# Substitutions in a minibinder against Csm2

The target is the CRISPR system Cms protein Csm2 from Chloroflexota.

Target sequence: MAKPGTSPTGASKGSPPAAGANPSQERQAIFQIIQNGDYATLVERAEQLGRELAAQRLTTSQIRNVFGEVKRLQMRFDANRLRMLKPKLAYMGARAGTGGQKLREVLTSAVDAVFSGNPTEQETLQRFQRMVDFFEAILAYHKAFGGRDR

Starting binder sequence: DKELSEKQRERIKRFLKIMLGKLFEEIGPTPEEVLEVIRERLKGHPKLQKAFEEIAKEILKELEEEQ

In silico complex, binder last:
């Protein structure tokens, strides 16, 4: 369904932005990924972010504590521990420059998406799995675009 | 659930090559295990699921031929 943006009575002009979306659009995309399982968006956004973070020289050592906690949750899920990831994200963001703040914003939005709307336990687990898939994809692209450990 | 553009299919192929390529450097999942994960993750998105499965099968076949 390609809708031409040619309504003569609209203020429509130009194509929507393809990359570098504003924070509200990025948050909406993350909610689509986490709550609705939009894996096409997951692939697109993870590639964009991985490239950005590598260019901003974020290193995997700077995210080690967050990554470790996500892996522990993957092994044994606990909703309250996942909620407590947000302070760890804030700490990482404060110490890892512009890339750290960006990753913090993205992953904080993902955690919000997991819990929004008072999901059942099974919905929460499904959403968390998508968050893990998204985070793993970001890291894979970060490495692919030259991201360093140090 | 939407039909994918060619650009989206290329992104998916690149993504799956990265994710699957690292697994096959070590002990990796069987092809059926890969397809089962795709079916589980994309339940409710039949067109996207079909595209992911088709692309994954293509990649898995290419990896077998390189051995």
């Amino acid at each position: 369904m390609a809708k031409p943006g040619t309504s003569p009575t609209g203020a429509s002009k130009g194509s929507p932005p393809a990359a570098g979306a504003n924070p509200s659009q990025e948050r909406q995309a993350i909610f689509q990924i986490i709550q609705n399982g939009d894996y096409a968006t997951l692939v697109e956004r993870a590639e964009q972010l991985g490239r950005e973070l590598a260019a901003q020289r974020l290193t995997t050592s700077q995210i080690r504590n967050v990554f470790g906690e996500v892996k522990r949750l993957q092994m044994r899920f606990d909703a309250n521990r996942l909620r407590m990831l947000k302070p760890k994200l804030a700490y990482m963001g404060a110490r890892a420059g512009t890339g750290g703040q960006k990753l913090r914003e993205v992953l904080t939005s993902a955690v919000d998406a997991v819990f929004s709307g008072n999901p059942t336990e099974q919905e929460t687990l499904q959403r968390f799995q998508r968050m893990v898939d998204f985070f793993e994809a970001i890291l894979a692209y970060h490495k692919a675009f030259g991201g360093r450990d140090r | 659930d939407k039909e994918l553009s060619e650009k989206q299919r290329e992104r998916i192929k690149r993504f799956l090559k990265i994710m699957l390529g690292k697994l096959f450097e070590e002990i990796g999942p069987t092809p059926e295990e890969v397809l089962e994960v795709i079916r589980e993750r994309l339940k409710g998105h039949p067109k996207l699921q079909k595209a992911f499965e088709e692309i994954a099968k293509e990649i898995l076949k290419e990896l077998e031929e390189e051995q």

The structures and binding effects described here, however plausible, are computed predictions rather than measurements.

1. Does Leu4Phe + Phe15Tyr + Ile18Lys reduce the binder's hold on the target? Yes, the predicted hold is greatly reduced. In the starting binder, Leu4 grazes target Ala40, while Phe15 and Ile18 on helix 1 cover target Leu42, Val43, Ala137, Ala140 and Tyr141. The variant cannot be placed reliably. A charge on this nonpolar patch may be costly, but no substitution is isolated. The starting binder remains the parent sequence, on which designs are built until one improves on it.

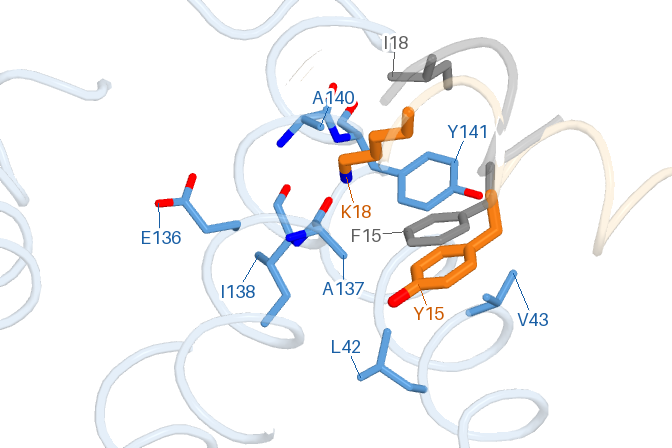
Phe15Tyr and Ile18Lys are overlaid on the parent pose, with old side chains gray, new ones orange, and target residues, including Val43 and Tyr141, blue. The close-ups each come from a single predicted structure, whose polar contacts are dashed; the text counts only contacts that most of the models share.

2. Does Arg14Leu + Ile18Leu + Lys22Asn improve binding? No, it is a predicted regression and is dropped. On helix 1, Leu14 trades arginine's salt bridge with target Glu47 for contact with target Tyr141, Leu18 adds target Ala144, and Asn22 removes a like charge near target Lys143. The lost bridge may outweigh these gains, even though binder Arg11 now pairs with target Glu47.

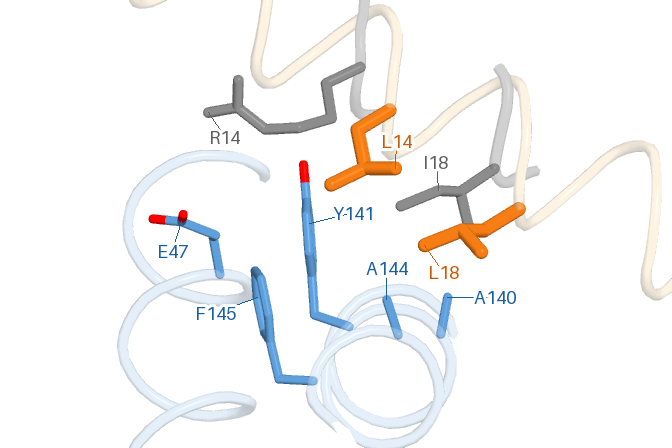
Arg14Leu and Ile18Leu are shown with target Glu47, Tyr141 and Ala144.

3. Imagine the parent sequence with Arg11Tyr + Lys22Tyr + Phe52Ile. How would its affinity compare? It is predicted to be far lower. Binder Arg11 originally touches target Glu44, and Phe52 on helix 3 meets target Tyr39. The variant has no dependable placement, so the loss cannot be traced to one contact.

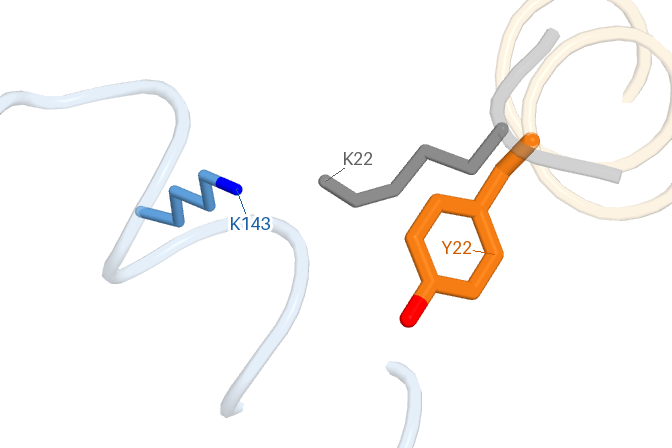
Lys22Tyr is overlaid on the parent pose beside target Lys143.

4. What happens to affinity with Phe15Leu + Ile18Val + Arg41Lys? Predicted affinity falls sharply. Two nonpolar side chains facing target Tyr141 shrink, while lysine replaces the helix 2 arginine that pairs with target Asp133. No convincing complex emerges. Poorer filling of the nonpolar patch is one possible cause.

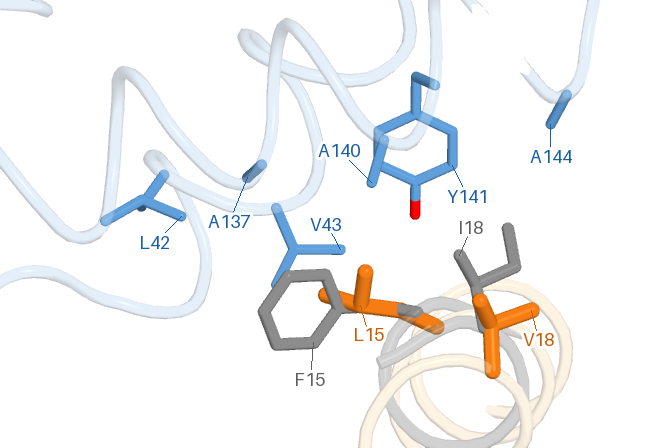
Phe15Leu and Ile18Val are overlaid on the parent pose near target Val43, Ala140 and Tyr141.

5. Does His45Tyr push affinity up or down? Down, and far down, in the prediction. His45, in a binder loop, hydrogen bonds to the backbone of target Asn36 and Gly37. With tyrosine, the binder's position becomes uncertain, suggesting that the compact histidine ring suits this target loop better.

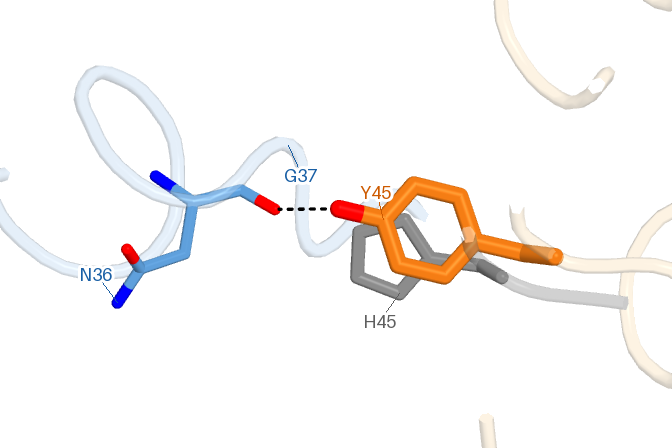
His45Tyr is shown with target Asn36 and Gly37.

6. Does Leu16Phe loosen the binder's hold? Yes, the modelled hold is much weaker. Leu16 on helix 1 has no lasting contact with the target, and the variant finds no reliable placement. Contacts do not explain this, though a bulkier ring might disturb the binder's own fold.

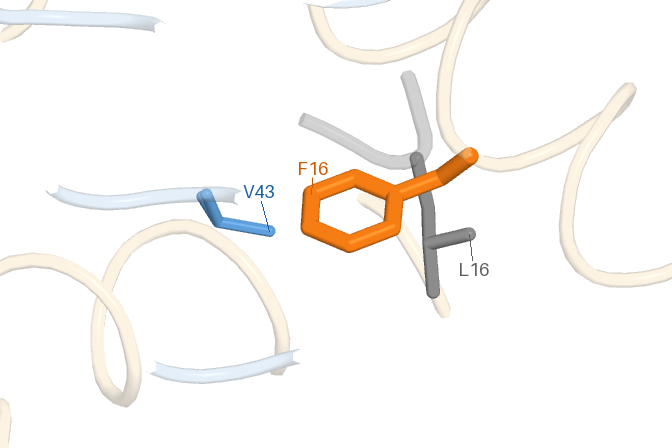
Leu16Phe is shown with target Val43.

7. Is Ile18Leu an improvement in binding? Yes, a predicted improvement, and it becomes the parent sequence. Leu18 keeps isoleucine's contacts with target Ala140 and Tyr141 and adds Ala144 as the binder shifts. Branching farther from the backbone may help it fit over these small alanines. The result also suggests that the other substitutions caused the setback in design 2.

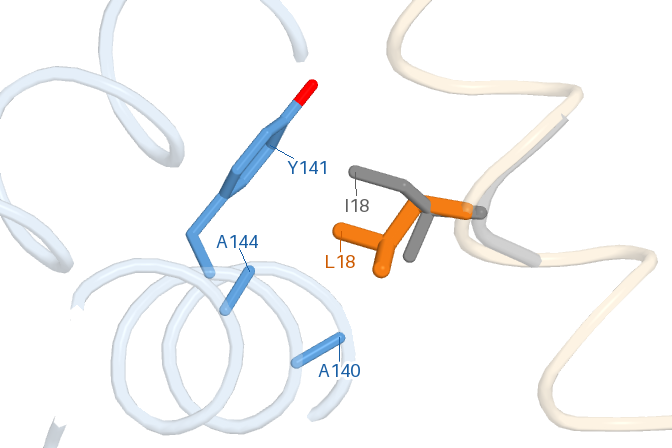
Ile18Leu is shown with target Ala140, Tyr141 and Ala144.

8. Suppose the new parent sequence receives only His45Tyr. How does its affinity compare? Computed affinity is much lower. Tyr45 touches target Asn36 and Gly37 but keeps a hydrogen bond only to the Asn36 backbone. Losing the bond to Gly37 may matter, and new contacts from binder Arg11 and Met19 do not compensate.

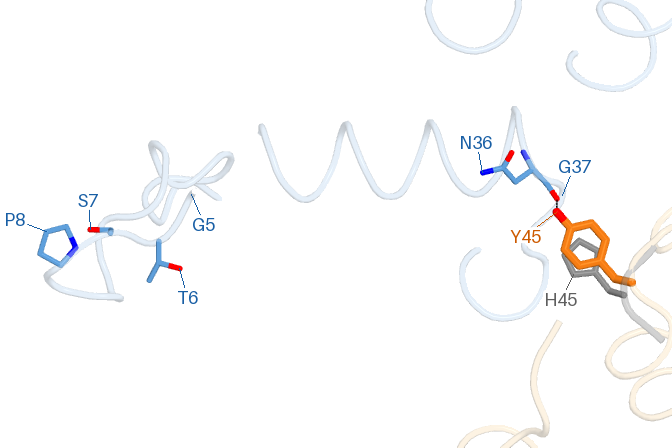
His45Tyr is shown with target Asn36, Gly37 and Gly5 through Pro8.

9. What does Phe52Leu do to affinity? Predicted affinity drops steeply. Binder Phe52 rests against target Tyr39, whereas the leucine variant yields no trustworthy complex. Leucine is also nonpolar, so the size or flat aromatic face of phenylalanine probably matters here.

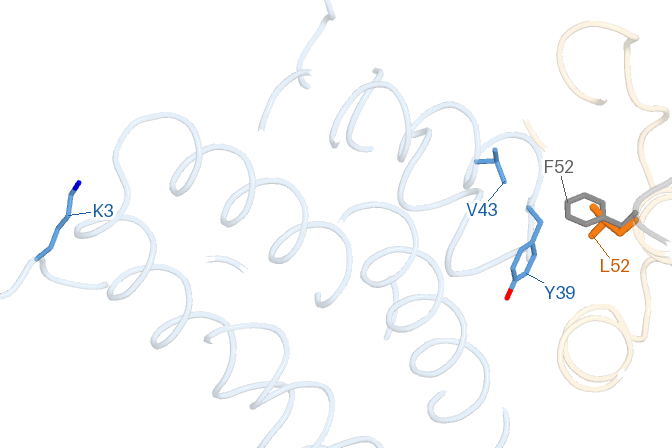
Phe52Leu is shown with target Tyr39 and Val43.

10. Which way does Gly44Asn move affinity? Down, according to the prediction. Neither residue at this binder loop position holds a contact with the target, so the interface offers no explanation. Glycine may permit a turn that positions the neighboring His45.

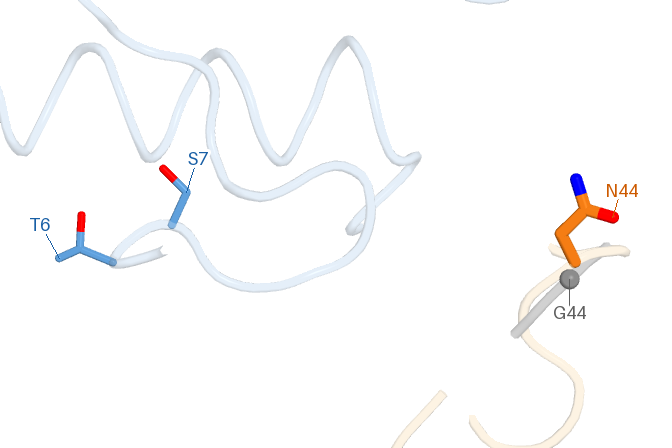
Gly44Asn is shown with target Thr6 and Ser7.

11. Does Arg41Val weaken the hold on the target? Yes, the expected hold is far weaker. Binder Arg41 lies against target Tyr39 and Gln129 and forms a salt bridge with Asp133. The variant cannot be positioned with confidence, plausibly because valine has neither the reach nor the charge for that pairing.

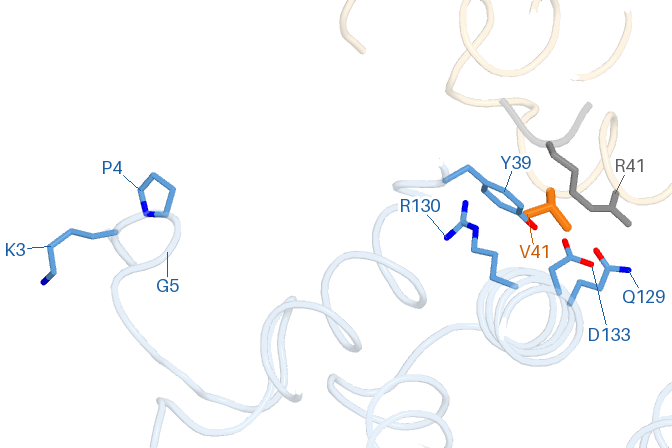
Arg41Val is shown with target Tyr39, Gln129 and Asp133.

12. Does His45Glu represent better binding? No, it is a large predicted regression. The hydrogen bonds to the backbone of target Asn36 and Gly37 disappear, and Glu45 sits near the similarly negative target Asp38. Lost bonds and repulsion probably outweigh the contacts that helix 1 gains as the binder moves.

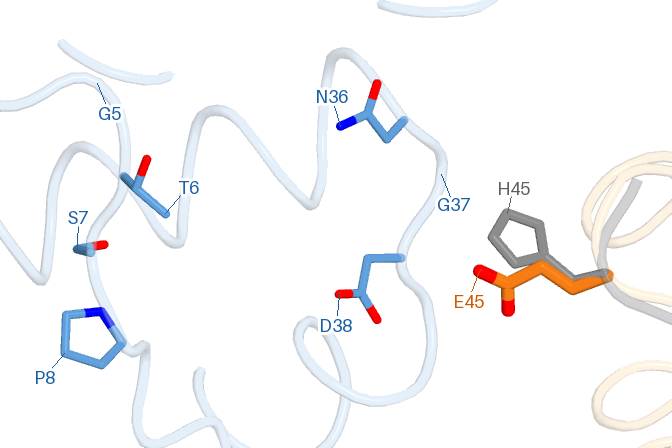
His45Glu is shown with target Asn36, Gly37 and Asp38.

13. Picture a version carrying Phe15Tyr + Lys22Ile + His45Tyr. How would its affinity compare with that of the parent sequence? It is modelled as far lower. Replacing binder Lys22 removes a like charge near target Arg64, but no credible bound arrangement results. His45Tyr, already unfavorable alone, is a likely contributor.

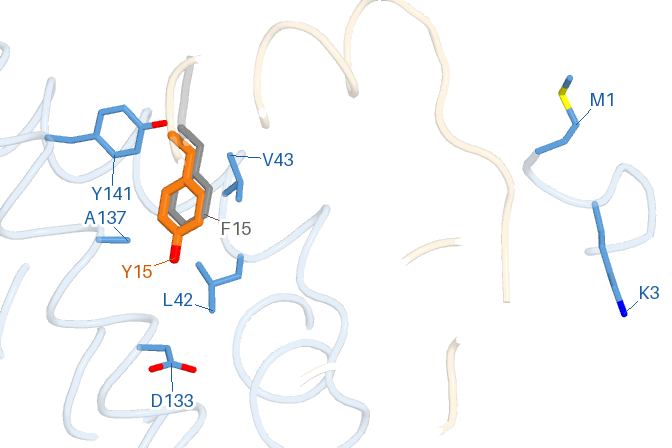
Phe15Tyr is shown with target Leu42, Val43, Ala137 and Tyr141.

14. What happens when Phe15Tyr + Leu16Phe + Gly44Asn is introduced? Computed affinity falls a long way. Tyr15 keeps target Val43 and gains Ala137 but loses Leu42 and Tyr141. The binder shifts, and its Leu48 leaves target Tyr39. Phe16 and Asn44 make no persistent target contact, yet each is unfavorable alone, so tyrosine need not be the cause.

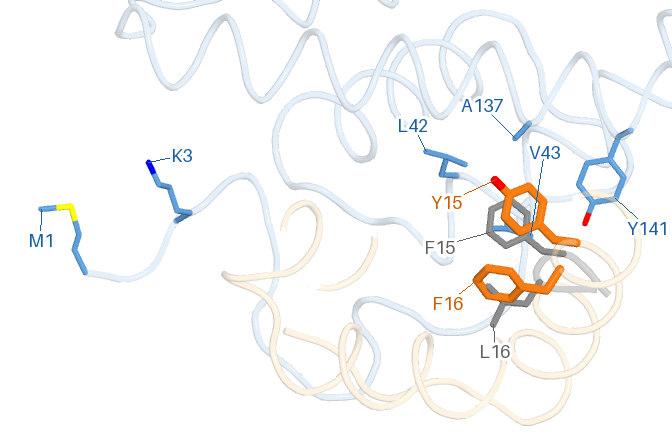
Phe15Tyr and Leu16Phe are shown with target Leu42, Val43, Ala137 and Tyr141.

15. Does Phe15Tyr + Arg41Lys + Leu48Gln send affinity up or down? Up, by prediction, and all three join Leu18 in the parent sequence. Tyr15 keeps target Leu42, Val43 and Tyr141, adds Ala137, and hydrogen bonds through its own backbone to Tyr141. Lys41 loses target Gln129 but retains Tyr39 and the Asp133 salt bridge. On helix 3, where leucine simply touches target Tyr39 and Ala40, Gln48 hydrogen bonds to their backbone and to target Asp38. The binder repositions, and its Met19 reaches target Glu136. Glutamine's amide seems well suited to those polar groups, though no single substitution can take the credit.

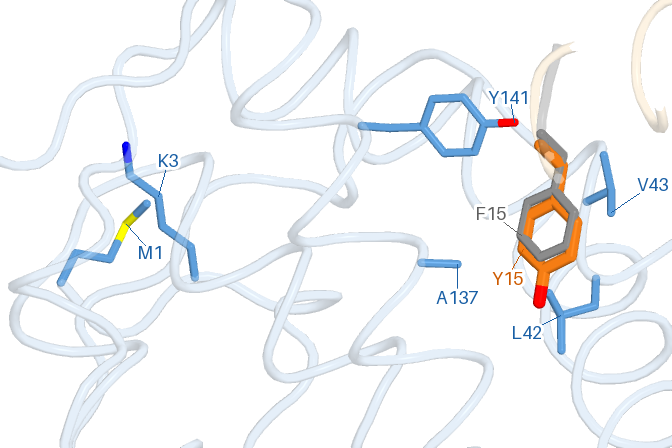
Phe15Tyr is shown among target Leu42, Val43, Ala137 and Tyr141.

16. Does Arg11Leu reduce the binder's hold? Yes, the predicted reduction is large. Like arginine, Leu11 on helix 1 touches target Glu44, and it adds contact with target Glu47 and a hydrogen bond from its backbone to target Tyr141. Binder Arg14 also gains target Phe145. A positive charge beside the glutamates is apparently worth more than these additions.

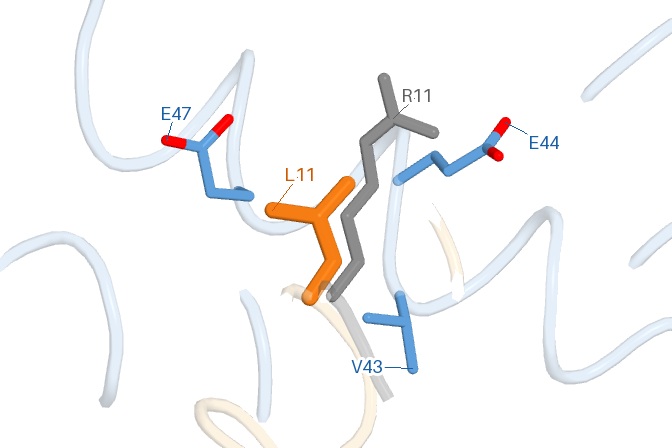
Arg11Leu is shown with target Val43, Glu44 and Glu47.

17. Does Leu18Ile + Lys41Met + Phe52Ser improve on the parent sequence? No, modelled binding regresses severely. The design reverses the substitution that reaches target Ala144, removes the charge facing target Asp133, and strips the ring from beside target Tyr39 and Val43. Its placement is unresolved, and any of the three could contribute.

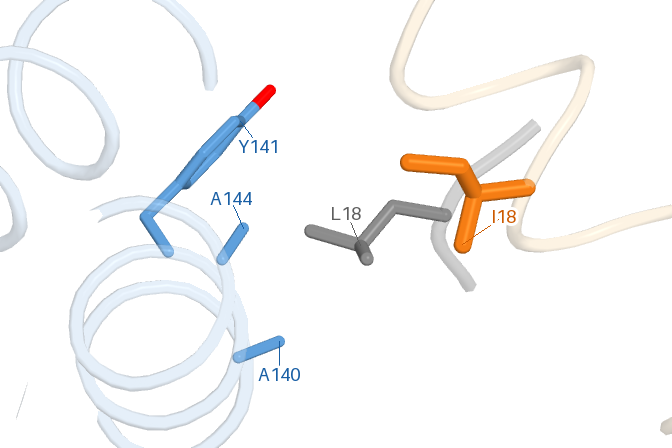
Leu18Ile is overlaid on the parent pose near target Ala140, Tyr141 and Ala144.

18. Consider a binder differing only by Tyr15Met + Lys41Ala + Leu42Met. How would its affinity compare? Expected affinity is far lower. It gives up the ring against target Tyr141 and the charge against target Asp133, and alters a helix 2 contact with target Tyr39. No reliable complex is found, and the effects cannot be separated.

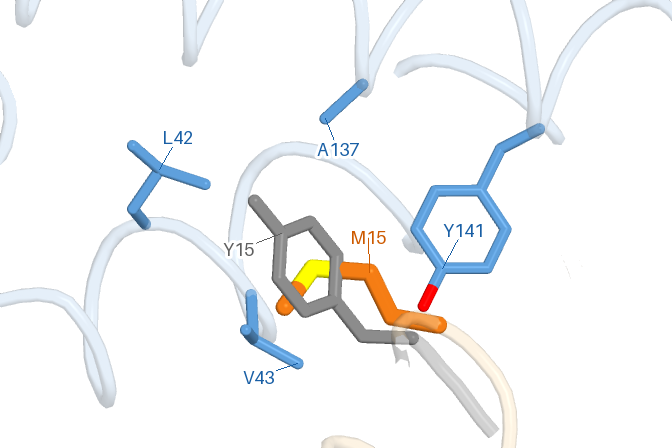
Tyr15Met is overlaid on the parent pose near target Leu42, Val43, Ala137 and Tyr141.

19. What becomes of affinity with Tyr15Phe + Met19Leu + Lys41Arg? Predicted affinity falls, and the parent sequence stands. Phe15 loses target Leu42 and the hydrogen bond to target Tyr141, while Leu19 lacks methionine's contacts with target Glu136 and Ala137. Arg41 keeps the bridge to target Asp133, so the helix 1 losses are the likelier explanation.

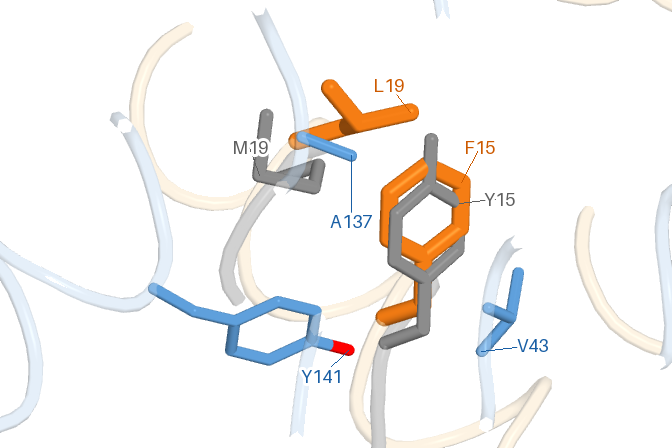
Tyr15Phe and Met19Leu are shown near target Val43, Ala137 and Tyr141, with the old binder overlaid on the new pose.

The best overall is design 15, which carries Phe15Tyr + Ile18Leu + Arg41Lys + Leu48Gln and is predicted to bind far better than the starting binder.

Final binder sequence: DKELSEKQRERIKRYLKLMLGKLFEEIGPTPEEVLEVIREKLKGHPKQQKAFEEIAKEILKELEEEQ

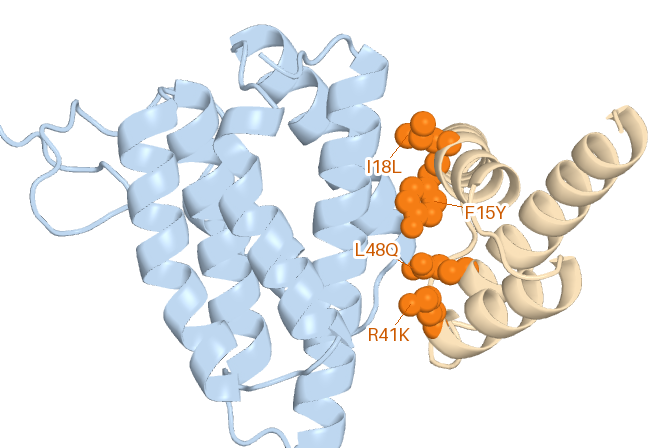
The final complex shows the target in pale blue and the binder in pale orange, with side chains that differ from the start as orange spheres.

The predictions favor a binder whose first helix covers the target's nonpolar patch around Val43, Ala137, Tyr141 and Ala144. They prefer an aromatic ring at binder position 15 and leucine over isoleucine at 18. Tyrosine at 15 and methionine at 19 fit well, though their support comes only from combined substitutions. Binder Arg11 and Arg14 complement target Glu44 and Glu47 alongside.

Around target Tyr39, the favored binder has phenylalanine at 52, leucine at 42, and a long, positive side chain at 41 to pair with target Asp133. Histidine at 45 and glutamine at 48 supply hydrogen bonds along target Asn36 to Ala40, although glutamine is never tested alone.

The predictions disfavor removing the charge at binder position 11 or 41, shrinking Phe52, and replacing His45 with tyrosine or glutamate. They also favor keeping binder Leu16 and Gly44, even though neither makes lasting contact with the target.